Side-chain recognition of a Lachnospiraceae response regulator by a minibinder

The target is a response regulator from Lachnospiraceae, possibly a single domain of the protein, with the sequence: MKRILLVDDFTDFLKILAQALERDFEVHTATGVSEAMAIIGEIEMDSICSDLEMKDGTGLDILDSLRKNHIEIPFILMSGKDDCFEIKIAKCYGAVFISKTSSDFLTQIKNNCDRSN

The starting design is a minibinder of 94 residues: SDPANIVKVLVNVYLKDGEMRFAIFIFLPDGELDYAPEGLTADELKAIIAEANEKYGSKSDEEIDAIVKDIVDKYEAALKRGKDFKQFVFELNR

Predicted starting complex, target first:
């Protein structure tokens, strides 16, 4: 079963998302950048799905740190925003963007996490 | 009460062409998604919440109206602070 890390500082949403995915994945959760980086350092993840804006930083901060350290874990960025500078930079790092306003965002997360190695 | 069978609702609120729009997701106790429409108006959102409540919930019409009003009011406050996306979670059958 593939291991995925979900990162979002909205705890109620994070719990719902984890519950929806735990049938298909070994789900790990973090509520911010610092906790996400700690988990990534302890557990080898097959993919990471992170919110863009959080209290202690951004999903781009996580992605930038990983790529600068030559860690190529598949990365999904999710946000209610659809066109900002941070999303464009994340895509240049090879991240997949998923909009939280789309009715199929859960299906998109599952599909992108399944394609991870 | 029996919290083991909690049905949770996620509402995502955003702007589309300057108008407030809603997406709704209904999560059954085992995490299975029942229905997930998007692009809703507030009246359409209320109707879908009411339909889900008939199947899975125990809320009065007044409670549903209050939930939708609270979502709209909090989103409008967030817009004044420059946030154009907000998420809400509530339980139908708590």
């Amino acid at each position: 079963m593939k291991r995925i890390l979900l990162v979002d500082d909205f705890t109620d949403f994070l719990k719902i998302l984890a519950q929806a995915l735990e049938r298909d994945f070994e789900v790990h959760t973090a509520t911010g950048v610092s906790e996400a980086m700690a988990i990534i350092g302890e557990i080898e993840m097959d993919s990471i799905c992170s919110d863009l804006e959080m209290k202690d930083g951004t999903g781009l901060d996580i992605l930038d740190s990983l790529r600068k350290n030559h860690i190529e874990i598949p990365f999904i960025l999710m946000s209610g925003k659809d066109d900002c500078f941070e999303i464009k930079i994340a895509k240049c790092y090879g991240a997949v963007f998923i909009s939280k306003t789309s009715s199929d965002f859960l299906t998109q997360i599952k599909n992108n996490c399944d394609r991870s190695n | 009460s029996d919290p083991a069978n909690i049905v949770k609702v996620l509402v995502n609120v955003y702007l589309k062409d300057g108008e407030m729009r809603f997406a709704i997701f209904i999560f059954l106790p085992d995490g299975e998604l029942d229905y997930a429409p998007e692009g809703l108006t507030a009246d359409e959102l209320k109707a879908i919440i009411a339909e889900a409540n008939e199947k899975y919930g125990s809320k009065s019409d007044e409670e549903i109206d209050a939930i939708v009003k609270d979502i709209v009011d909090k989103y409008e406050a967030a817009l004044k602070r420059g946030k154009d996306f907000k998420q809400f979670v509530f339980e139908l059958n708590r």

The site on the target combines a helical surface (Asp12, Phe13, Ile16, Gln19, Ala20 and Arg23, with Phe105 and Leu106) with loop residues (Phe10, Gly80, Lys81 and the run from Lys100 to Ser103) and the strand residue Asp8. The binder meets it mainly with side chains from four strands, assisted by loops. All structures and changes in binding described here come from computation, and none has been checked by experiment. Each trial makes one mutation in the incumbent, the best design so far, and is judged against it.

Trial 1. Arginine in place of Leu10, on the binder's first strand, is expected to reduce affinity sharply. The leucine lies against Phe13 and Phe105 of the target, a nonpolar pairing well suited to its branched hydrocarbon side chain. The arginine variant cannot be placed on the target with confidence, so its contacts are unknown. The likely difficulty is that a long, charged group is costly to bury between these rings.

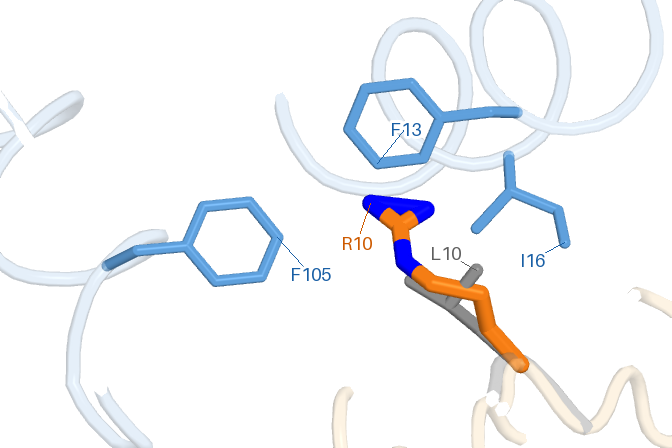
Arginine in place of Leu10, laid onto the earlier design's pose near target Phe13, Ile16 and Phe105, with the old side chain gray, the new one orange and target residues blue. In every panel, a dashed line is a polar contact in that particular model; the text follows the consensus of the predictions, so the two can differ.

Trial 2. With leucine in place of Val89, on the fourth strand, a large loss of affinity is predicted. Valine touches the target's Phe10, Asp12 and Ile16. Leucine keeps the last two but misses Phe10, and the binder's nearby Gln87 loses its contact with target Phe13. Both side chains are hydrophobic, so shape is the probable cause: valine branches close to the backbone, whereas leucine carries its bulk farther out and may disturb the neighboring fit.

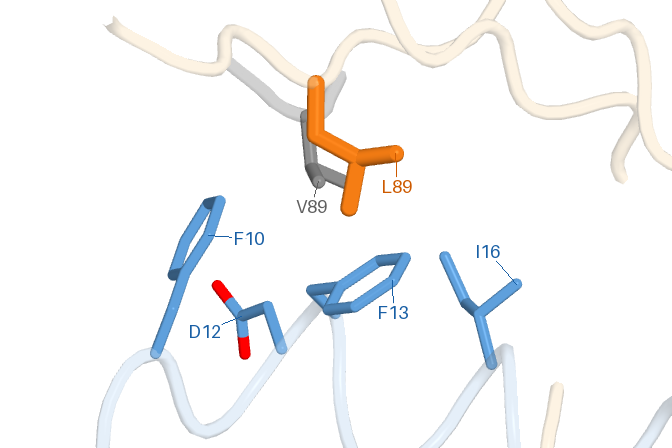
Leucine in place of Val89, with target Phe10, Asp12, Phe13 and Ile16.

Trial 3. Histidine in place of Phe85, in a binder loop, is expected to lower affinity greatly. The phenyl ring spans the target's Gly80, Lys100 and Thr101, while the smaller, more polar imidazole reaches only Gly80. New contacts form elsewhere: binder Ala23 meets Thr101, and binder Ala36 and Glu38 gain packing and a hydrogen bond, respectively, with Ser103. These apparently cannot replace a broad nonpolar face resting on the target's loops.

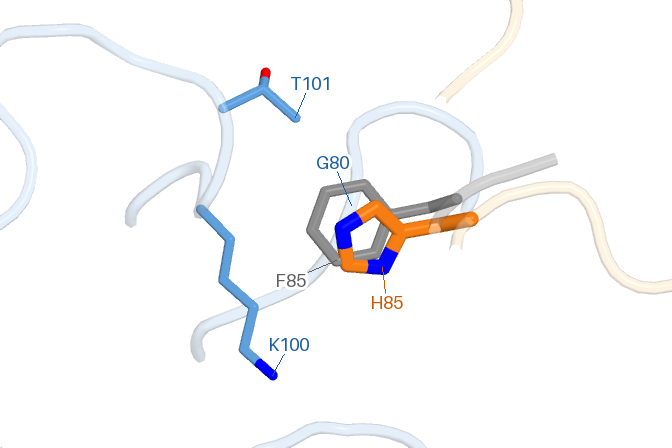
Histidine in place of Phe85, with target Gly80, Lys100 and Thr101.

Trial 4. Threonine in place of Glu38, on the third strand, is expected to enhance affinity, and the variant becomes the incumbent. Glutamate lies along the target's Ser102 and Ser103 and forms a hydrogen bond to the backbone of Ser103. Threonine retains only the packing against Ser103, so the contacts do not account for the gain. Threonine is generally comfortable in strands and is easier to desolvate than a carboxylate, but either explanation is conjecture.

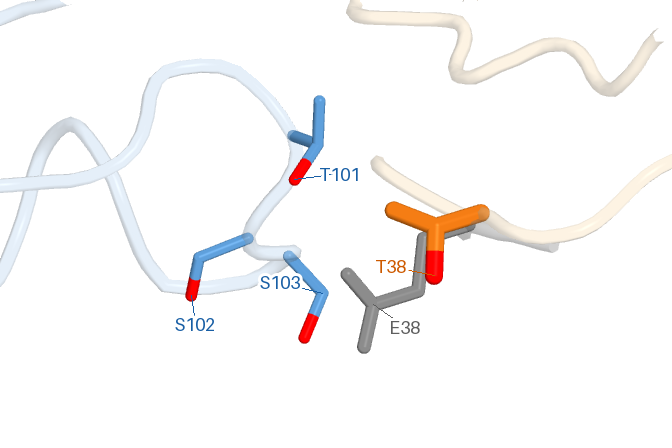
Threonine in place of Glu38, with target Thr101, Ser102 and Ser103.

Trial 5. Alanine in place of Pro37, the adjacent residue on that strand, is also expected to enhance affinity, and it joins Thr38 in the incumbent. Neither proline nor alanine has a persistent contact with the target. The one difference at the interface is that binder Leu10 gains packing against target Phe105, a contact also seen in the starting design and evidently a variable one. The benefit is probably indirect: proline lacks an amide hydrogen and constrains the backbone, so alanine may allow a more regular strand.

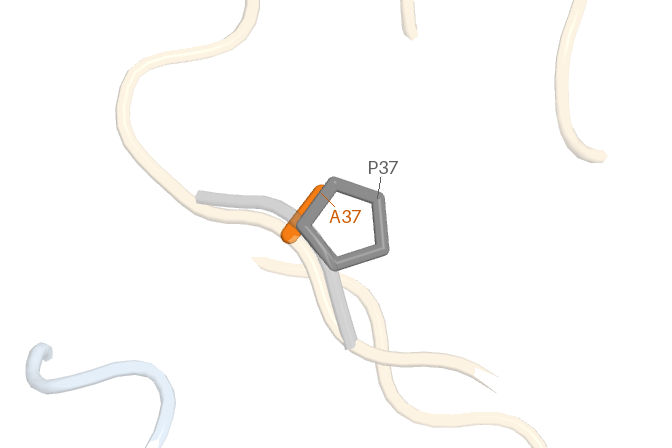
Alanine in place of Pro37, with no target residue near enough to be drawn.

Trial 6. Glutamate in place of Thr38, which restores the original residue beside the new Ala37, is expected to leave affinity essentially unchanged. Where threonine only touches target Ser103, glutamate packs against both Ser102 and Ser103 and forms hydrogen bonds to the backbone and side chain of Ser103. These polar interactions may do no more than repay the cost of shedding water. The advantage of threonine in trial 4 thus does not reappear with alanine next door, but the incumbent keeps Thr38.

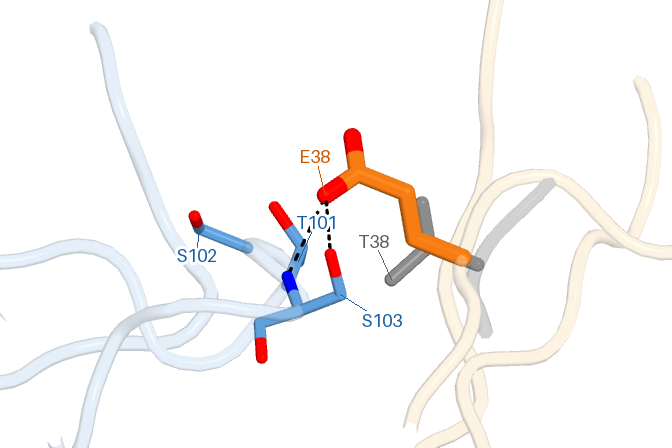
Glutamate in place of Thr38, with target Thr101, Ser102 and Ser103.

Trial 7. For tryptophan in place of Gln87, on the fourth strand, the prediction is a steep fall in affinity. Glutamine packs against the target's Phe10, Phe13 and Lys100 and forms a hydrogen bond with Lys100. Tryptophan touches the same residues and extends to Phe105, but the hydrogen bond disappears, as does the contact of binder Leu10 with Phe105. The indole seems to crowd its neighbor while leaving the lysine without its polar partner. Aromatic surroundings do not necessarily call for an aromatic residue.

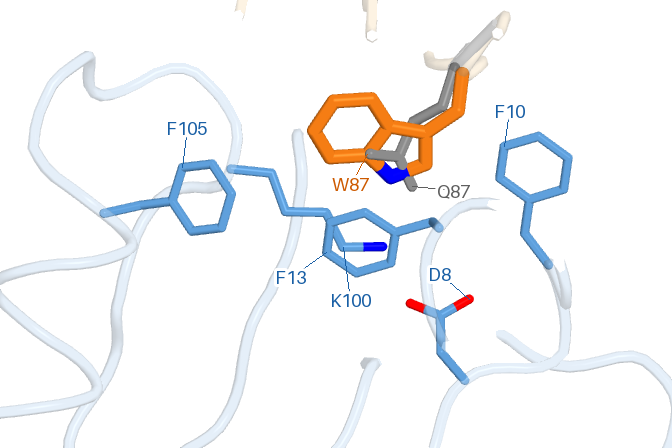
Tryptophan in place of Gln87, with target Asp8, Phe10, Phe13, Lys100 and Phe105.

Trial 8. Glutamine in place of Pro29, in the loop after the second strand, is expected to reduce affinity. This position forms a hydrogen bond to target Gln19 through its backbone, and the bond survives the mutation, so the contacts offer no explanation. Proline's ring may hold the loop in a shape ready for binding, which a flexible glutamine would do less well.

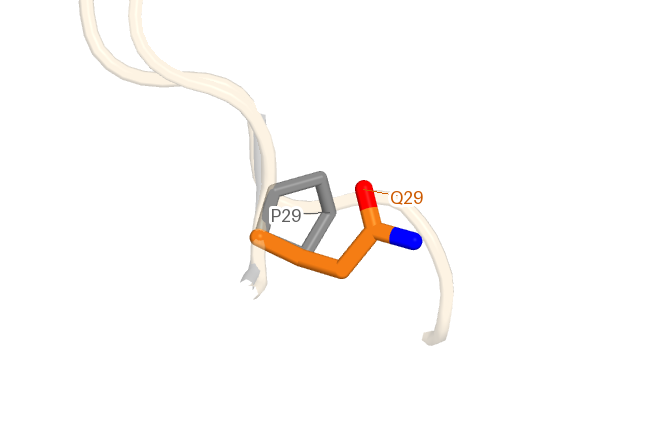
Glutamine in place of Pro29, with no target residue close enough to appear.

Trial 9. A large reduction in affinity is expected from histidine in place of Leu33, farther along the same loop. In the incumbent, leucine only grazes target Leu106. Histidine makes no lasting contact, and binder Phe27 now reaches Leu106. So light a touch hardly explains so large an effect. The leucine may also support the binder's own nonpolar packing, a role for which a polar ring is less suited.

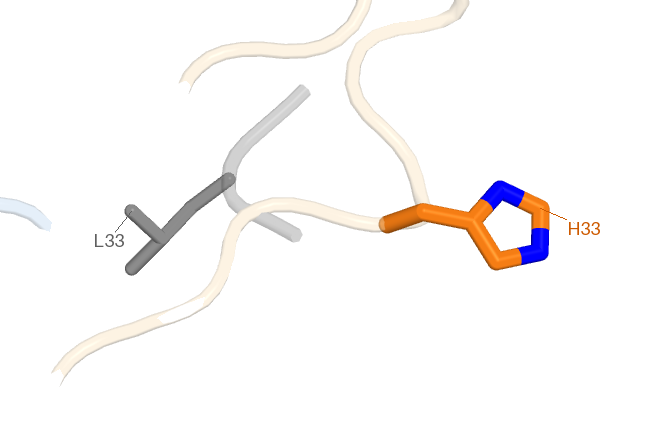
Histidine in place of Leu33, with the old binder laid onto the new pose and no target residue near enough to be drawn.

Trial 10. Threonine in place of Pro29 is predicted to weaken binding severely. The backbone hydrogen bond to target Gln19 again persists, although binder Leu10 loses its contact with target Phe105. Since an extended and a branched polar residue both fare worse while keeping that bond, proline's value plausibly lies in the loop conformation it imposes. Branching next to the backbone may make threonine the more awkward substitute.

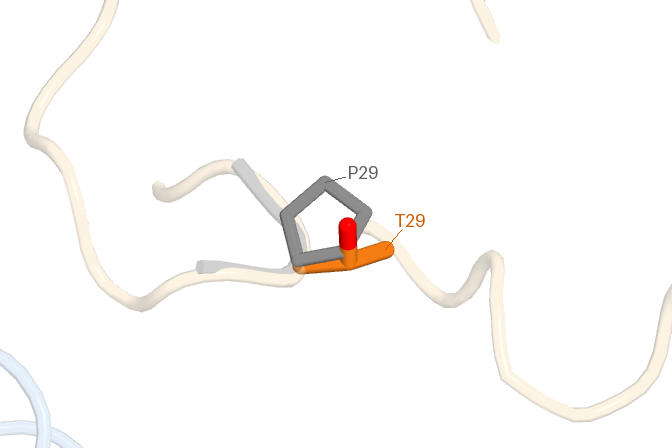
Threonine in place of Pro29, with no target residue within drawing range.

Trial 11. Valine in place of Thr38 should, by the prediction, make no appreciable difference to affinity, and threonine stays. The two are nearly the same shape, and both rest against target Ser103. Elsewhere, binder Phe27 loses contact with target Ala20 at no evident cost. The threonine hydroxyl therefore appears dispensable, and alongside Ala37 this position accepts charged, polar and nonpolar side chains about equally.

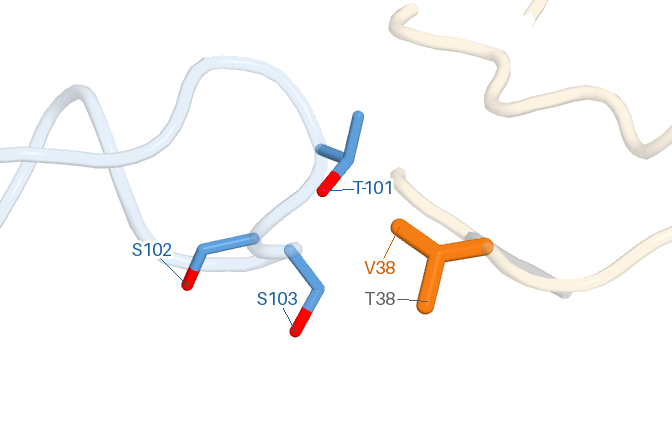
Valine in place of Thr38, with target Thr101, Ser102 and Ser103.

Trial 12. With isoleucine in place of Phe27, on the second strand, affinity is expected to fall. Phenylalanine covers Ile16 and Ala20, which lie a turn apart on a target helix, whereas isoleucine reaches only Ile16. Nonpolar character is preserved, so the loss probably reflects the smaller reach and surface of the aliphatic side chain. The Ala20 contact alone is unlikely to be the whole reason, since it lapses without penalty in trial 11.

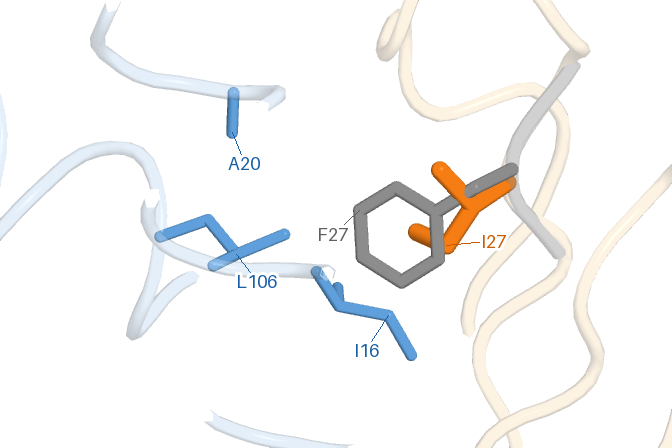
Isoleucine in place of Phe27, with target Ile16, Ala20 and Leu106.

Trial 13. Glutamine in place of Phe27 is likewise expected to reduce affinity. It packs against the target's Ile16 and Gln19 and forms a hydrogen bond to the backbone of Ile16, but leaves Ala20 uncovered. A carbonyl within a helix usually has a hydrogen-bond partner already, so the new bond may be worth little. Together, the isoleucine and glutamine variants suggest that this stretch of helix prefers a broad hydrophobic ring.

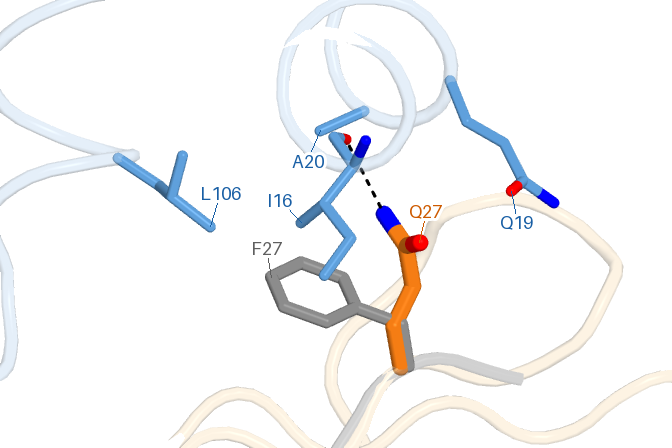
Glutamine in place of Phe27, with target Ile16, Gln19, Ala20 and Leu106.

Trial 14. Lysine in place of Arg21, on the second strand, is expected to be neutral for affinity. Neither residue engages the target consistently, and the exchange preserves a long side chain with a positive charge. Nothing at the interface appears to distinguish them, and the incumbent retains arginine.

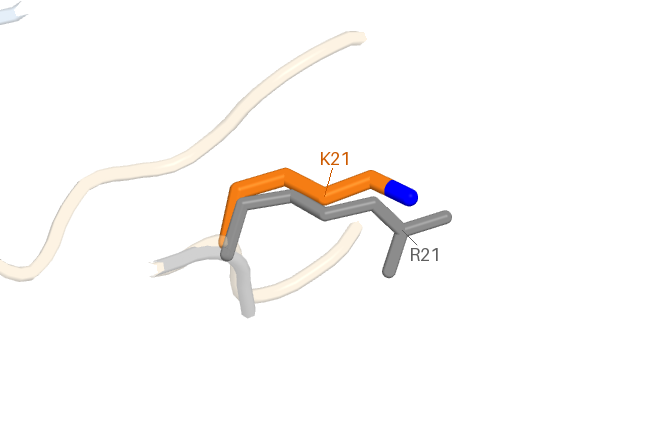
Lysine in place of Arg21, with no target residue lying close enough to be shown.

Trial 15. Aspartate in place of Glu32, in the loop after the second strand, leaves the expected affinity about where it was. Glutamate only brushes target Arg23, while aspartate forms a salt bridge with it. Binder Phe27 meanwhile loses its contact with target Ala20. An ion pair at the rim of an interface competes with water and restricts mobile side chains, which may explain why this one brings no net benefit. The mutation is not carried forward.

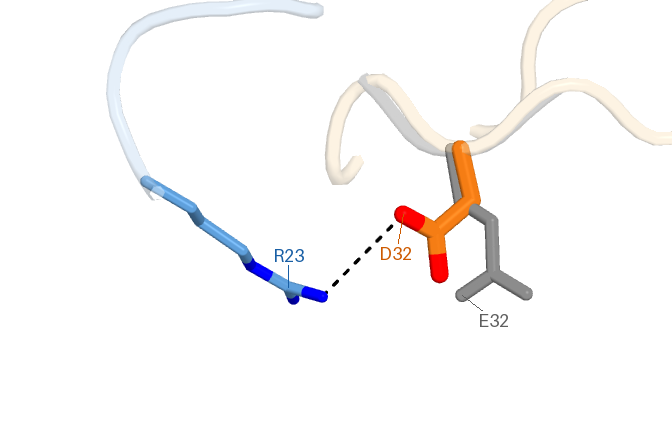
Aspartate in place of Glu32, with target Arg23.

Trial 16. Methionine in place of Phe85 is expected to reduce affinity. It preserves the contacts with the target's Gly80 and Lys100 but not with Thr101, and the neighboring binder residue Asp84 comes to rest against target Lys81. Methionine supplies nonpolar length, yet its narrow, flexible chain presumably covers these loops less completely than a rigid ring.

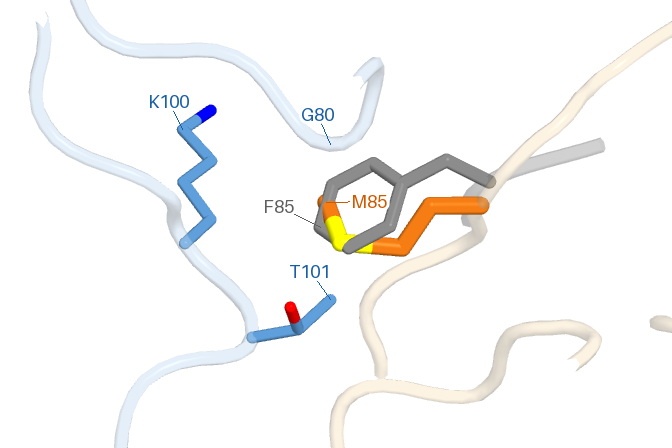
Methionine in place of Phe85, with target Gly80, Lys100 and Thr101.

Trial 17. Glutamine in place of Phe85 brings a large predicted drop in affinity. Of the target residues touched by phenylalanine, only Gly80 remains in contact. Binder Thr38 picks up target Thr101 and binder Asp84 meets target Lys81, but Leu10 and Phe27 of the binder lose their contacts with Phe105 and Ala20, respectively. Glutamine is similar in length to methionine, so its poorer result suggests that polarity adds to the cost of losing the ring.

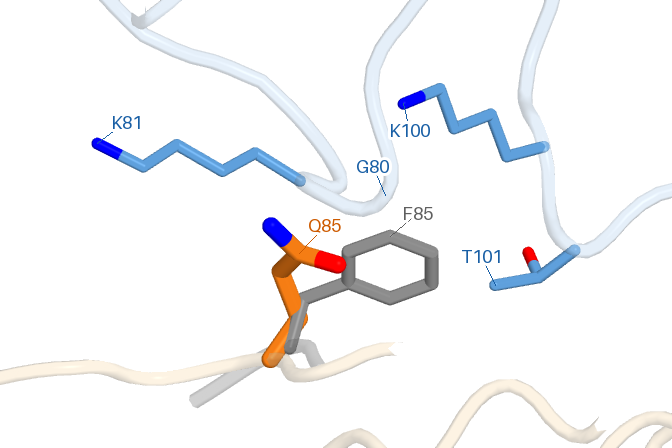
Glutamine in place of Phe85, with target Gly80, Lys81, Lys100 and Thr101.

Trial 18. Histidine in place of Phe85, now in the presence of Ala37 and Thr38, is again expected to reduce affinity, though less drastically than in trial 3. Once more it touches only target Gly80, giving up Lys100 and Thr101. Binder Asp84 gains contact with target Lys81, while the binder's Leu10, Phe27 and Thr38 part from the target's Phe105, Ala20 and Ser103, respectively. The contacts do not explain the milder penalty, but in both settings a small polar ring appears to be a poor substitute for a phenyl group.

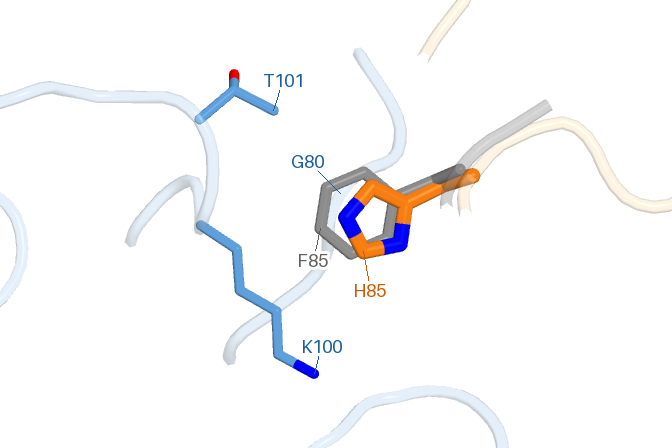
Histidine in place of Phe85 in the design carrying Ala37 and Thr38, with target Gly80, Lys100 and Thr101.

The best design overall is the incumbent established in trial 5, with alanine in place of Pro37 and threonine in place of Glu38. Its modelled interface is confident, and the two mutations together are expected to enhance affinity greatly over the starting design. Its sequence is: SDPANIVKVLVNVYLKDGEMRFAIFIFLPDGELDYAATGLTADELKAIIAEANEKYGSKSDEEIDAIVKDIVDKYEAALKRGKDFKQFVFELNR

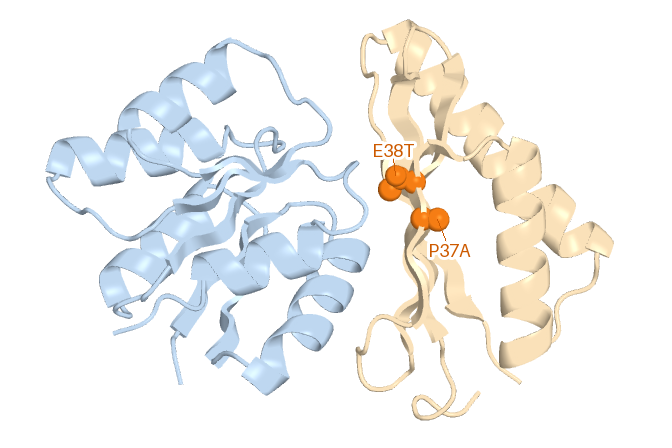
The final complex, with the target pale blue, the binder pale orange and the side chains that differ from the start, Ala37 and Thr38, as orange spheres.

For this target, the predictions favor a closely fitted, largely nonpolar binder surface. Position 10 suits leucine, rather than a charged residue, against the target's Phe13 and Phe105. Position 89 suits compact valine against Phe10, Asp12 and Ile16. Phenylalanine is preferred both at position 27, over the helix bearing Ile16 and Ala20, and at position 85, across Gly80, Lys100 and Thr101. Among these, position 87 favors glutamine, which combines packing with a hydrogen bond to Lys100. The binder's Lys8, Asn12, Tyr14 and Phe25 complete the modelled interface, but their preferences are untested.

Around these contacts, the predictions favor keeping Pro29 and Leu33 in their loop and using alanine rather than proline at position 37. With that alanine present, position 38 tolerates threonine, valine or glutamate, and positions 21 and 32 tolerate the like-charged exchanges tried. The changes to avoid are added bulk at positions 87 and 89, smaller or more polar replacements for Phe27 and Phe85, and any sacrifice of nonpolar fit for a new hydrogen bond.